Student: The target is a DUF1415 domain-containing protein from Porticoccus: MPQTRPPSHEWVTKQVKHWLETIVVGLNLCPFAKRELVKDRIRFFVSAATNEEMLVCDLEAELERLDRDPSIETTLIIHPQVLEDFFDYQQFLIWADQVLKRMGFRGVFQIASFHPDYQFLNSVEHAPGNYTNRSPYPMLHLLREDSLANAIANYPDTDKIPERNIARLESLEPEELRALFFTARQHSEAPSDN

The starting nanobody, numbered sequentially rather than by an antibody scheme, is: EVQLVESGGGLVQPGGSLRLSCAASGFTLSSYEMSWVRQAPGKGLEWIGRISKDGKTEYNPSLKSLVTISRDNSKNTLYLQMNSLRAEDTATYYCARMGKEEQAHLFFINIWGQGTTVTVSS

Predicted structure:
């Protein structure tokens, strides 16, 4: 019997919500995230994809859903079974942008990236700033450009958010930072047998 | 439509120089931070550098002496000048636009060009 099974979609969703509440909202990394959580307008979609072609199919379907359903402000595609290696995930982001182009959605939607081993291109692996995007599972975050434009217009100094977030994370002791994100990922365990 | 189109790639001899261009359409180039990124065959993405909205540049420390990023706002075009090229600089070169709201990340890229290939070979 394989040693690991994919976690249930309900469990995965709960883990991502917990991370979003405790890290993203709790450390104020994204000032708009709390509002969207309270309004219940975030769609959490757990992809069953096990390869990149299946993930592209899910991406296309979720982009079409976001386009046709204005009650969804933003979508998190959570893909626990594909692109587990960060290098492969990073490569996929180029393809994901080509999907947006092919569908005519450049300028309408954008895709933000999250991964357990996230490393920004201009950063070293252990830099505290990488933690802004270290999620419990690999994810694609689908954002409406109109929603972003409205949020920026109503929130002064959005261009200073990256510096503030890095300073916040750098102010934590290294042990504190690792412990905080370790606790946020506790629910990532392989499912147990019933 | 929002597009980035790189050009100027090709075959160049070791020690040579090359200037890549990236024509932007569908948006004003100077309203966004822009980056150059490359990928050698079989390797991961490597950040080359960026240019901010106000024109300030930052480079990968390992490439800083070899590259220069500039732009011409009247032509809505970004440039990458590369000097003293070696075989290890053989790669596909992409220009890329940084996303706005997700600038909580140092380098969130939301729009990629198609890439232009540079081959450094004798």
């Amino acid at each position: 019997m394989p040693q690991t099974r994919p976690p249930s979609h309900e469990w995965v969703t709960k883990q991502v919500k917990h991370w979003l509440e405790t890290i993203v909202v709790g450390l104020n990394l994204c000032p708009f995230a709390k509002r969207e959580l309270v309004k219940d307008r975030i769609r959490f979609f757990v992809s069953a994809a096990t390869n990149e072609e299946m993930l592209v199919c899910d991406l296309e379907a979720e982009l079409e859903r976001l386009d046709r359903d204005p009650s969804i402000e933003t979508t998190l595609i959570i893909h626990p079974q594909v692109l587990e290696d960060f290098f492969d995930y990073q490569q996929f982001l180029i393809w994901a942008d080509q999907v947006l182009k092919r569908m005519g959605f450049r300028g309408v939607f954008q895709i933000a990236s999250f991964h357990p081993d996230y490393q920004f291109l201009n950063s070293v692996e252990h830099a505290p700033g990488n933690y802004t995007n270290r999620s419990p599972y690999p994810m694609l975050h689908l954002l409406r450009e109109d929603s972003l434009a409205n949020a920026i217009a109503n929130y002064p100094d959005t261009d200073k958010i990256p510096e503030r977030n890095i300073a916040r994370l750098e102010s934590l002791e290294p042990e504190e930072l690792r412990a905080l994100f370790f606790t946020a990922r506790q629910h990532s365990e392989a499912p147990s047998d019933n | 439509e929002v597009q980035l189109v790189e050009s100027g790639g090709g075959l160049v001899q070791p020690g040579g120089s090359l200037r890549l261009s990236c024509a932007a359409s569908g948006f004003t180039l100077s309203s966004y931070e822009m980056s150059w990124v490359r990928q050698a065959p079989g390797k991961g993405l490597e950040w080359i550098g960026r240019i901010s909205k106000d024109g300030k540049t930052e480079y990968n420390p390992s490439l800083k002496s070899l590259v220069t990023i500039s732009r011409d706002n009247s032509k809505n075009t970004l440039y990458l000048q590369m000097n003293s090229l070696r075989a290890e600089d053989t790669a596909t070169y992409y220009c890329a636009r940084m996303g706005k709201e997700e600038q909580a990340h140092l380098f969130f890229i939301n729009i990629w060009g198609q890439g232009t290939t540079v081959t450094v070979s004798s």

Where do they meet?

Tutor: The binder's framework rests against target Q90, Q91, I94, D97, R106, L121 and N122, while CDR3 lies along target strand Q110 to F114 and nearby loops. All structures and effects here are computed, not measured. Each mutant is made from, and compared with, the best design so far, the template.

Student: Does H105Q+F107A leave the target bound more firmly?

Tutor: No, about as firmly, by prediction. In CDR3, H105 leans on target F114 and F120, and F107 on target N122. Their replacements only graze the surface, so neither ring seems essential here.

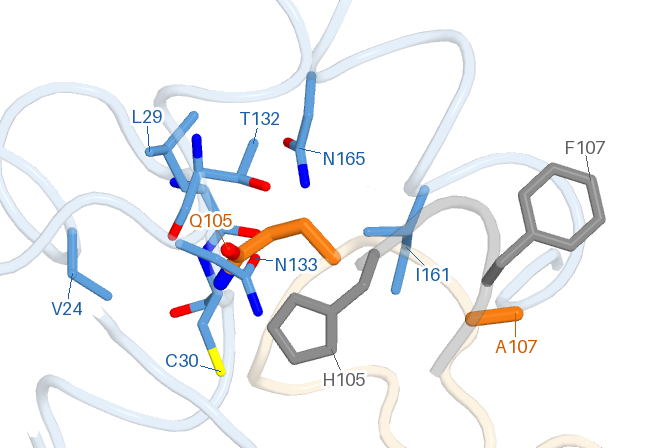
H105Q+F107A near target T132, N133 and I161, with old side chains gray, new ones orange and target residues blue. Throughout, dashed lines are the polar contacts of just the one model drawn; the discussion ignores those that don't recur across predictions.

Student: Is F107L+I111D expected to increase affinity?

Tutor: No, a large decrease is expected. Binder F107 and I111 originally touch target N122 and R106, respectively. The mutant cannot be placed reliably, so contacts cannot explain the loss.

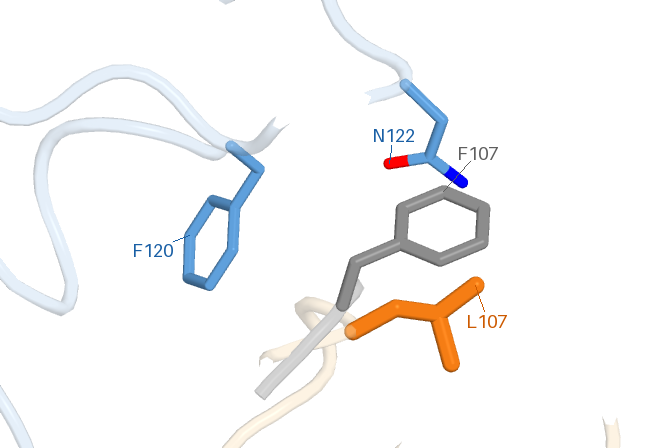
F107L beside target F120 and N122.

Student: Is the effect of A104L+F108L+I111P positive, negative or null?

Tutor: Strongly negative, as modelled. L104 reaches target I152, but L108 loosens the phenylalanine's hold on target I111 and A112, P111 leaves target R106, and the binder shifts. Proline may distort the base of CDR3, though no mutation is isolated.

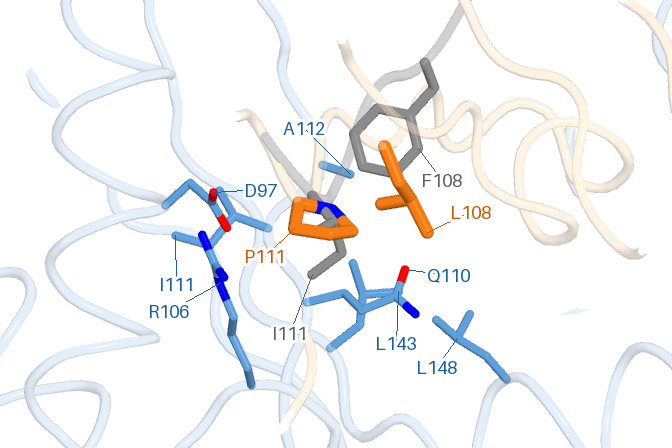
F108L+I111P near target D97, R106, I111 and A112.

Student: Quick check on E101G+F107Y: gain, loss or wash?

Tutor: A predicted wash. Tyrosine keeps the ring against target N122 and adds a hydrogen bond to it, without evident benefit. Binder position 101 hardly engages either way.

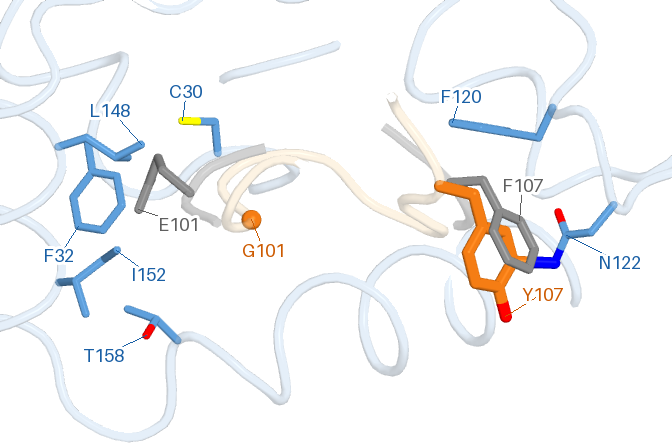
E101G+F107Y with target F120, N122 and T158.

Student: Does K100L+L106P reduce binding?

Tutor: No, it increases predicted binding, and this becomes the template. K100 only brushes the target, whereas leucine settles against its helical L148 and I152. P106 meets target P162, where L106 has no lasting partner. Both add nonpolar contact, so either could be responsible.

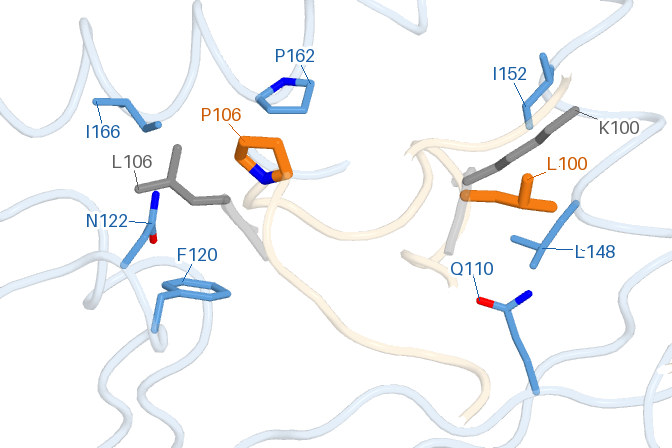
K100L+L106P with target L148, I152 and P162.

Student: How does E101H+E102F+N110M affect the bound state?

Tutor: Its computed stability is about the same. F102 keeps target F32 and trades target L148 for C30, I152 and T158, while M110 adds target I111. However, H101 loses target T158 and F108 loses target I111, perhaps cancelling the gains.

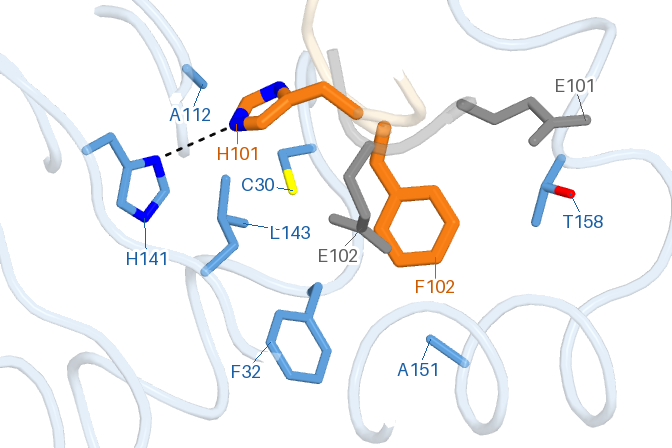
E101H+E102F near target C30, F32 and T158.

Student: Does A104G+H105E+N110S hold the target more firmly than the template does?

Tutor: No, about as firmly in the model. E105 stays against target F120, exchanging contact with target G129 and I166 for hydrogen bonds to Y118 and N133. G104 gives up target T132, and S110 retains target Q110.

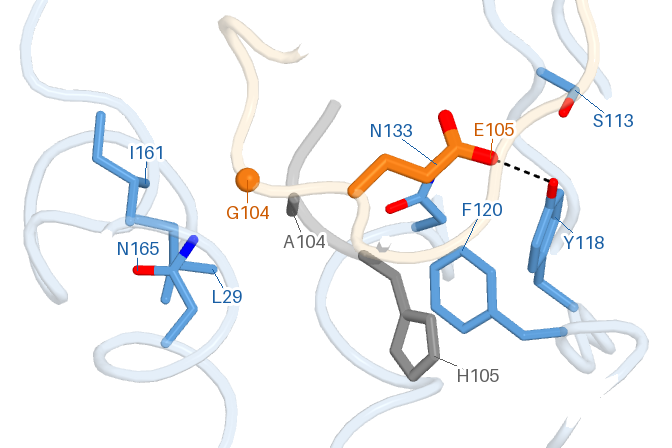
A104G+H105E near target Y118, F120 and N133.

Student: Should A104G+F108E+N110S raise affinity?

Tutor: Yes, an increase is expected, and all three join the template. F108 lies against target I111 and A112; glutamate keeps the latter and hydrogen-bonds to target N133 and to S113's backbone and side chain. G104 loosens from target T132, and S110 stays on target Q110. Those two mutations bring no gain alongside H105E, which suggests, without proving, that a polar residue at 108 suits this polar patch.

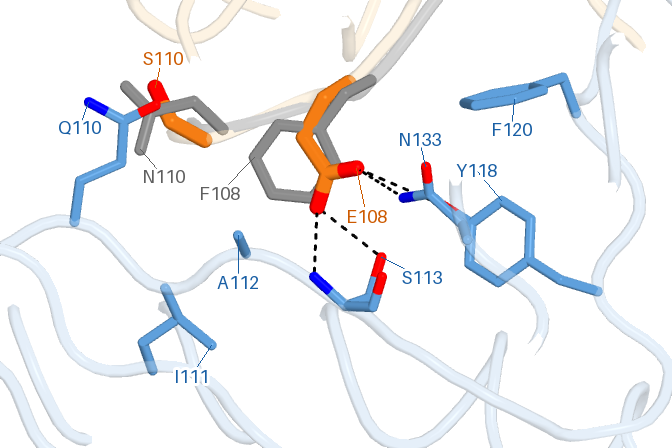
F108E+N110S with target Q110, A112, S113 and N133.

Student: Is E101L+Q103L positive, negative or null for affinity?

Tutor: Null, by prediction. L101 moves from target P162 to F32 and L148, and L103 gains target C30 and a backbone hydrogen bond with target N165. Meanwhile E102 loses target L148 and P106 swaps target P162 for N122, so contacts seem mostly redistributed.

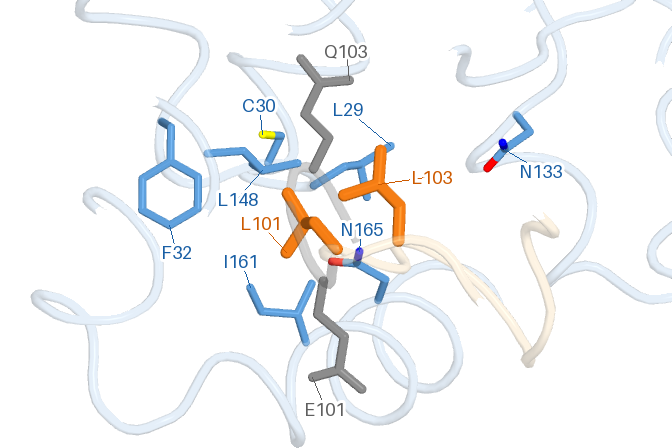
E101L+Q103L near target C30, F32, L148 and N165.

Student: And Q103L+F107G: gain, loss or wash?

Tutor: A computed wash. Unlike the loosely placed glutamine, L103 nestles against target F32, T158 and I161, but G107 surrenders target L121 and N122. These may offset each other.

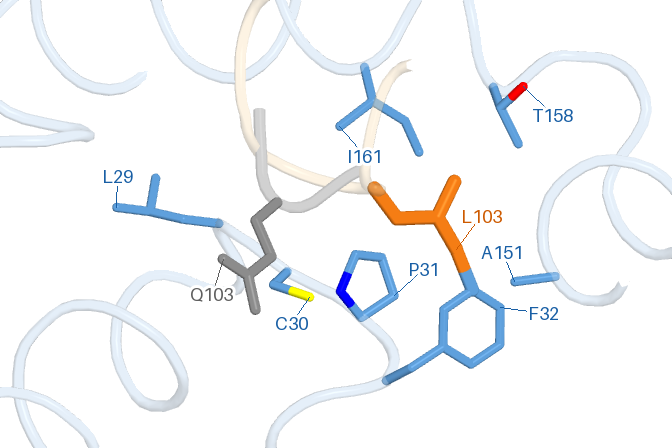
Q103L near target F32, T158 and I161.

Student: Does L29I+E102N weaken binding?

Tutor: No, predicted binding holds. Binder position 29, in CDR1, has no stable target contact with either residue. N102 lets go of target F32 and L148, while E101 picks up target D159.

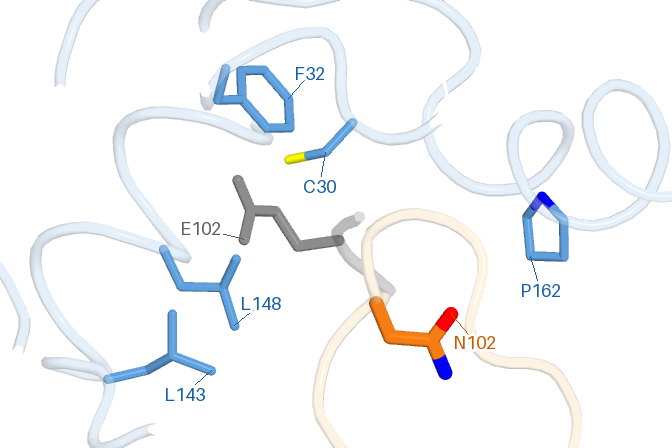
E102N with target F32, L148 and P162.

Student: What does F107G+E108T do to the bound state?

Tutor: Its modelled stability is essentially unaltered. Yet G107 loses target L121 and N122, and T108 loses the hydrogen bonds to target S113 and N133. The contacts don't explain this tolerance. Threonine is still polar, but those particular bonds appear dispensable.

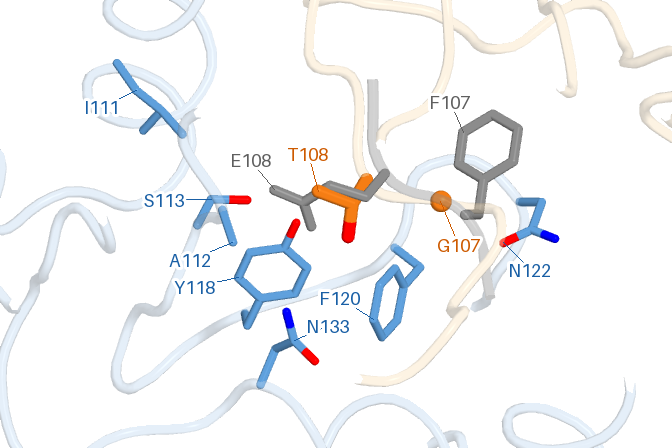
F107G+E108T near target S113, N122 and N133.

Student: I'm curious whether Y32F+G99L leaves the target more firmly bound.

Tutor: Yes, more firmly by prediction, making this the template. Leucine rests on target Q110 and A112, where glycine offers almost nothing, although S110 loses target Q110. In CDR1, binder residue 32 merely loses a glancing touch with target E145. Filling space beside the strand is the likelier cause, but the mutations are not separated.

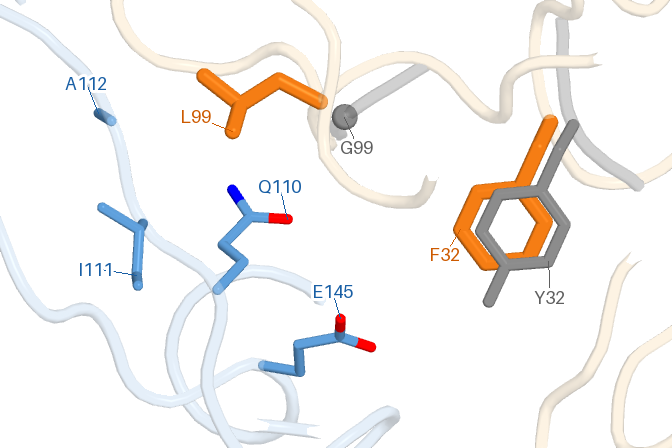
Y32F+G99L with target Q110, A112 and E145.

Student: Is higher affinity expected from L99D+L100Y?

Tutor: No, a large drop is expected. D99 hydrogen-bonds to target Q110 but puts negative charge near target E145. Y100 abandons target Q110, E145 and L148 for I152 and T158. The binder shifts, R97 loses its salt bridge to target E145, and F107 leaves target L121 and N122. Repulsion and added bulk may both contribute.

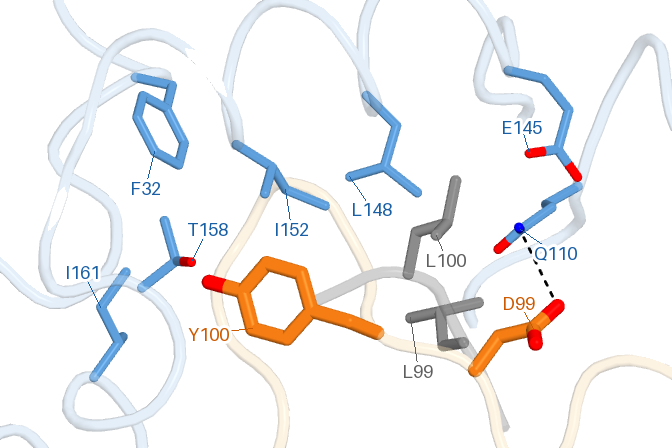
L99D+L100Y near target Q110, E145, I152 and T158.

Student: Is the effect of P106I+F107P+E108D positive, negative or null?

Tutor: Negative, as computed, so the template stays. I106 keeps target F120 and trades target P162 for G129 and I166. P107 moves from target L121 and N122 to P162, and the shorter D108 bonds to target Y118 instead of S113 and N133. Since F107G+E108T tolerates similar losses, relocating the proline may matter by reshaping the loop.

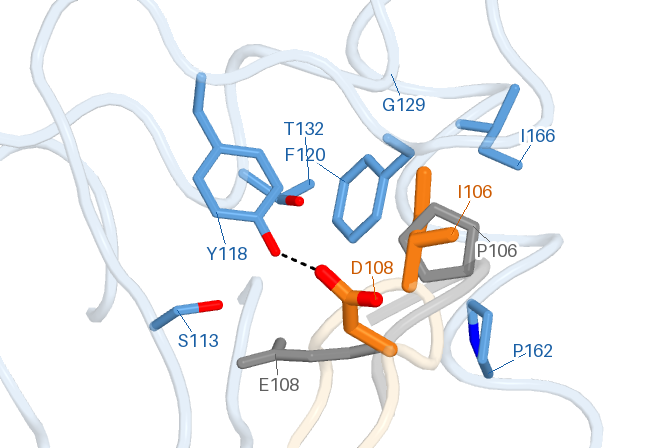
P106I+E108D with target Y118, F120, G129 and I166.

Student: Which design is best overall?

Tutor: The one carrying Y32F+G99L+K100L+A104G+L106P+F108E+N110S. Its interface is confidently modelled, and it is predicted to bind far better than the start: EVQLVESGGGLVQPGGSLRLSCAASGFTLSSFEMSWVRQAPGKGLEWIGRISKDGKTEYNPSLKSLVTISRDNSKNTLYLQMNSLRAEDTATYYCARMLLEEQGHPFEISIWGQGTTVTVSS

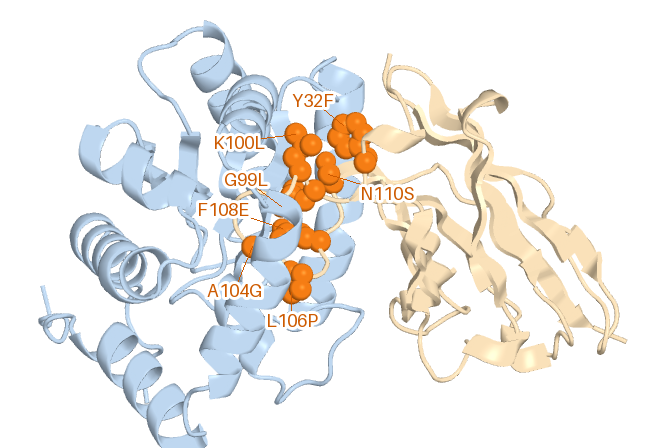
The final complex, with the target pale blue, the binder pale orange and side chains differing from the start as orange spheres.

Student: So what does this target want from a binder?

Tutor: The predictions favor leucines at binder 99 and 100, covering target Q110, A112 and L148, with R97 pairing with target E145. They also favor P106 against target F120 and P162, and a polar residue at 108, glutamate or apparently threonine, facing target S113 and N133. These preferences are all inferred from combined mutations.

The best design keeps binder I111 on target R106, along with the unmutated framework contacts: V2 with target R106, Q39 with target Q91, V37, L45 and W47 around target L121, and W112 on target I94 and D97.

Binder positions 101 to 105 and 107 often tolerate change, but extra contacts there bring no clear predicted gain. The predictions disfavor combinations that put an acid near target E145 and a bulky ring at 100, replace binder I111 with aspartate or proline, or move the proline from 106 to 107.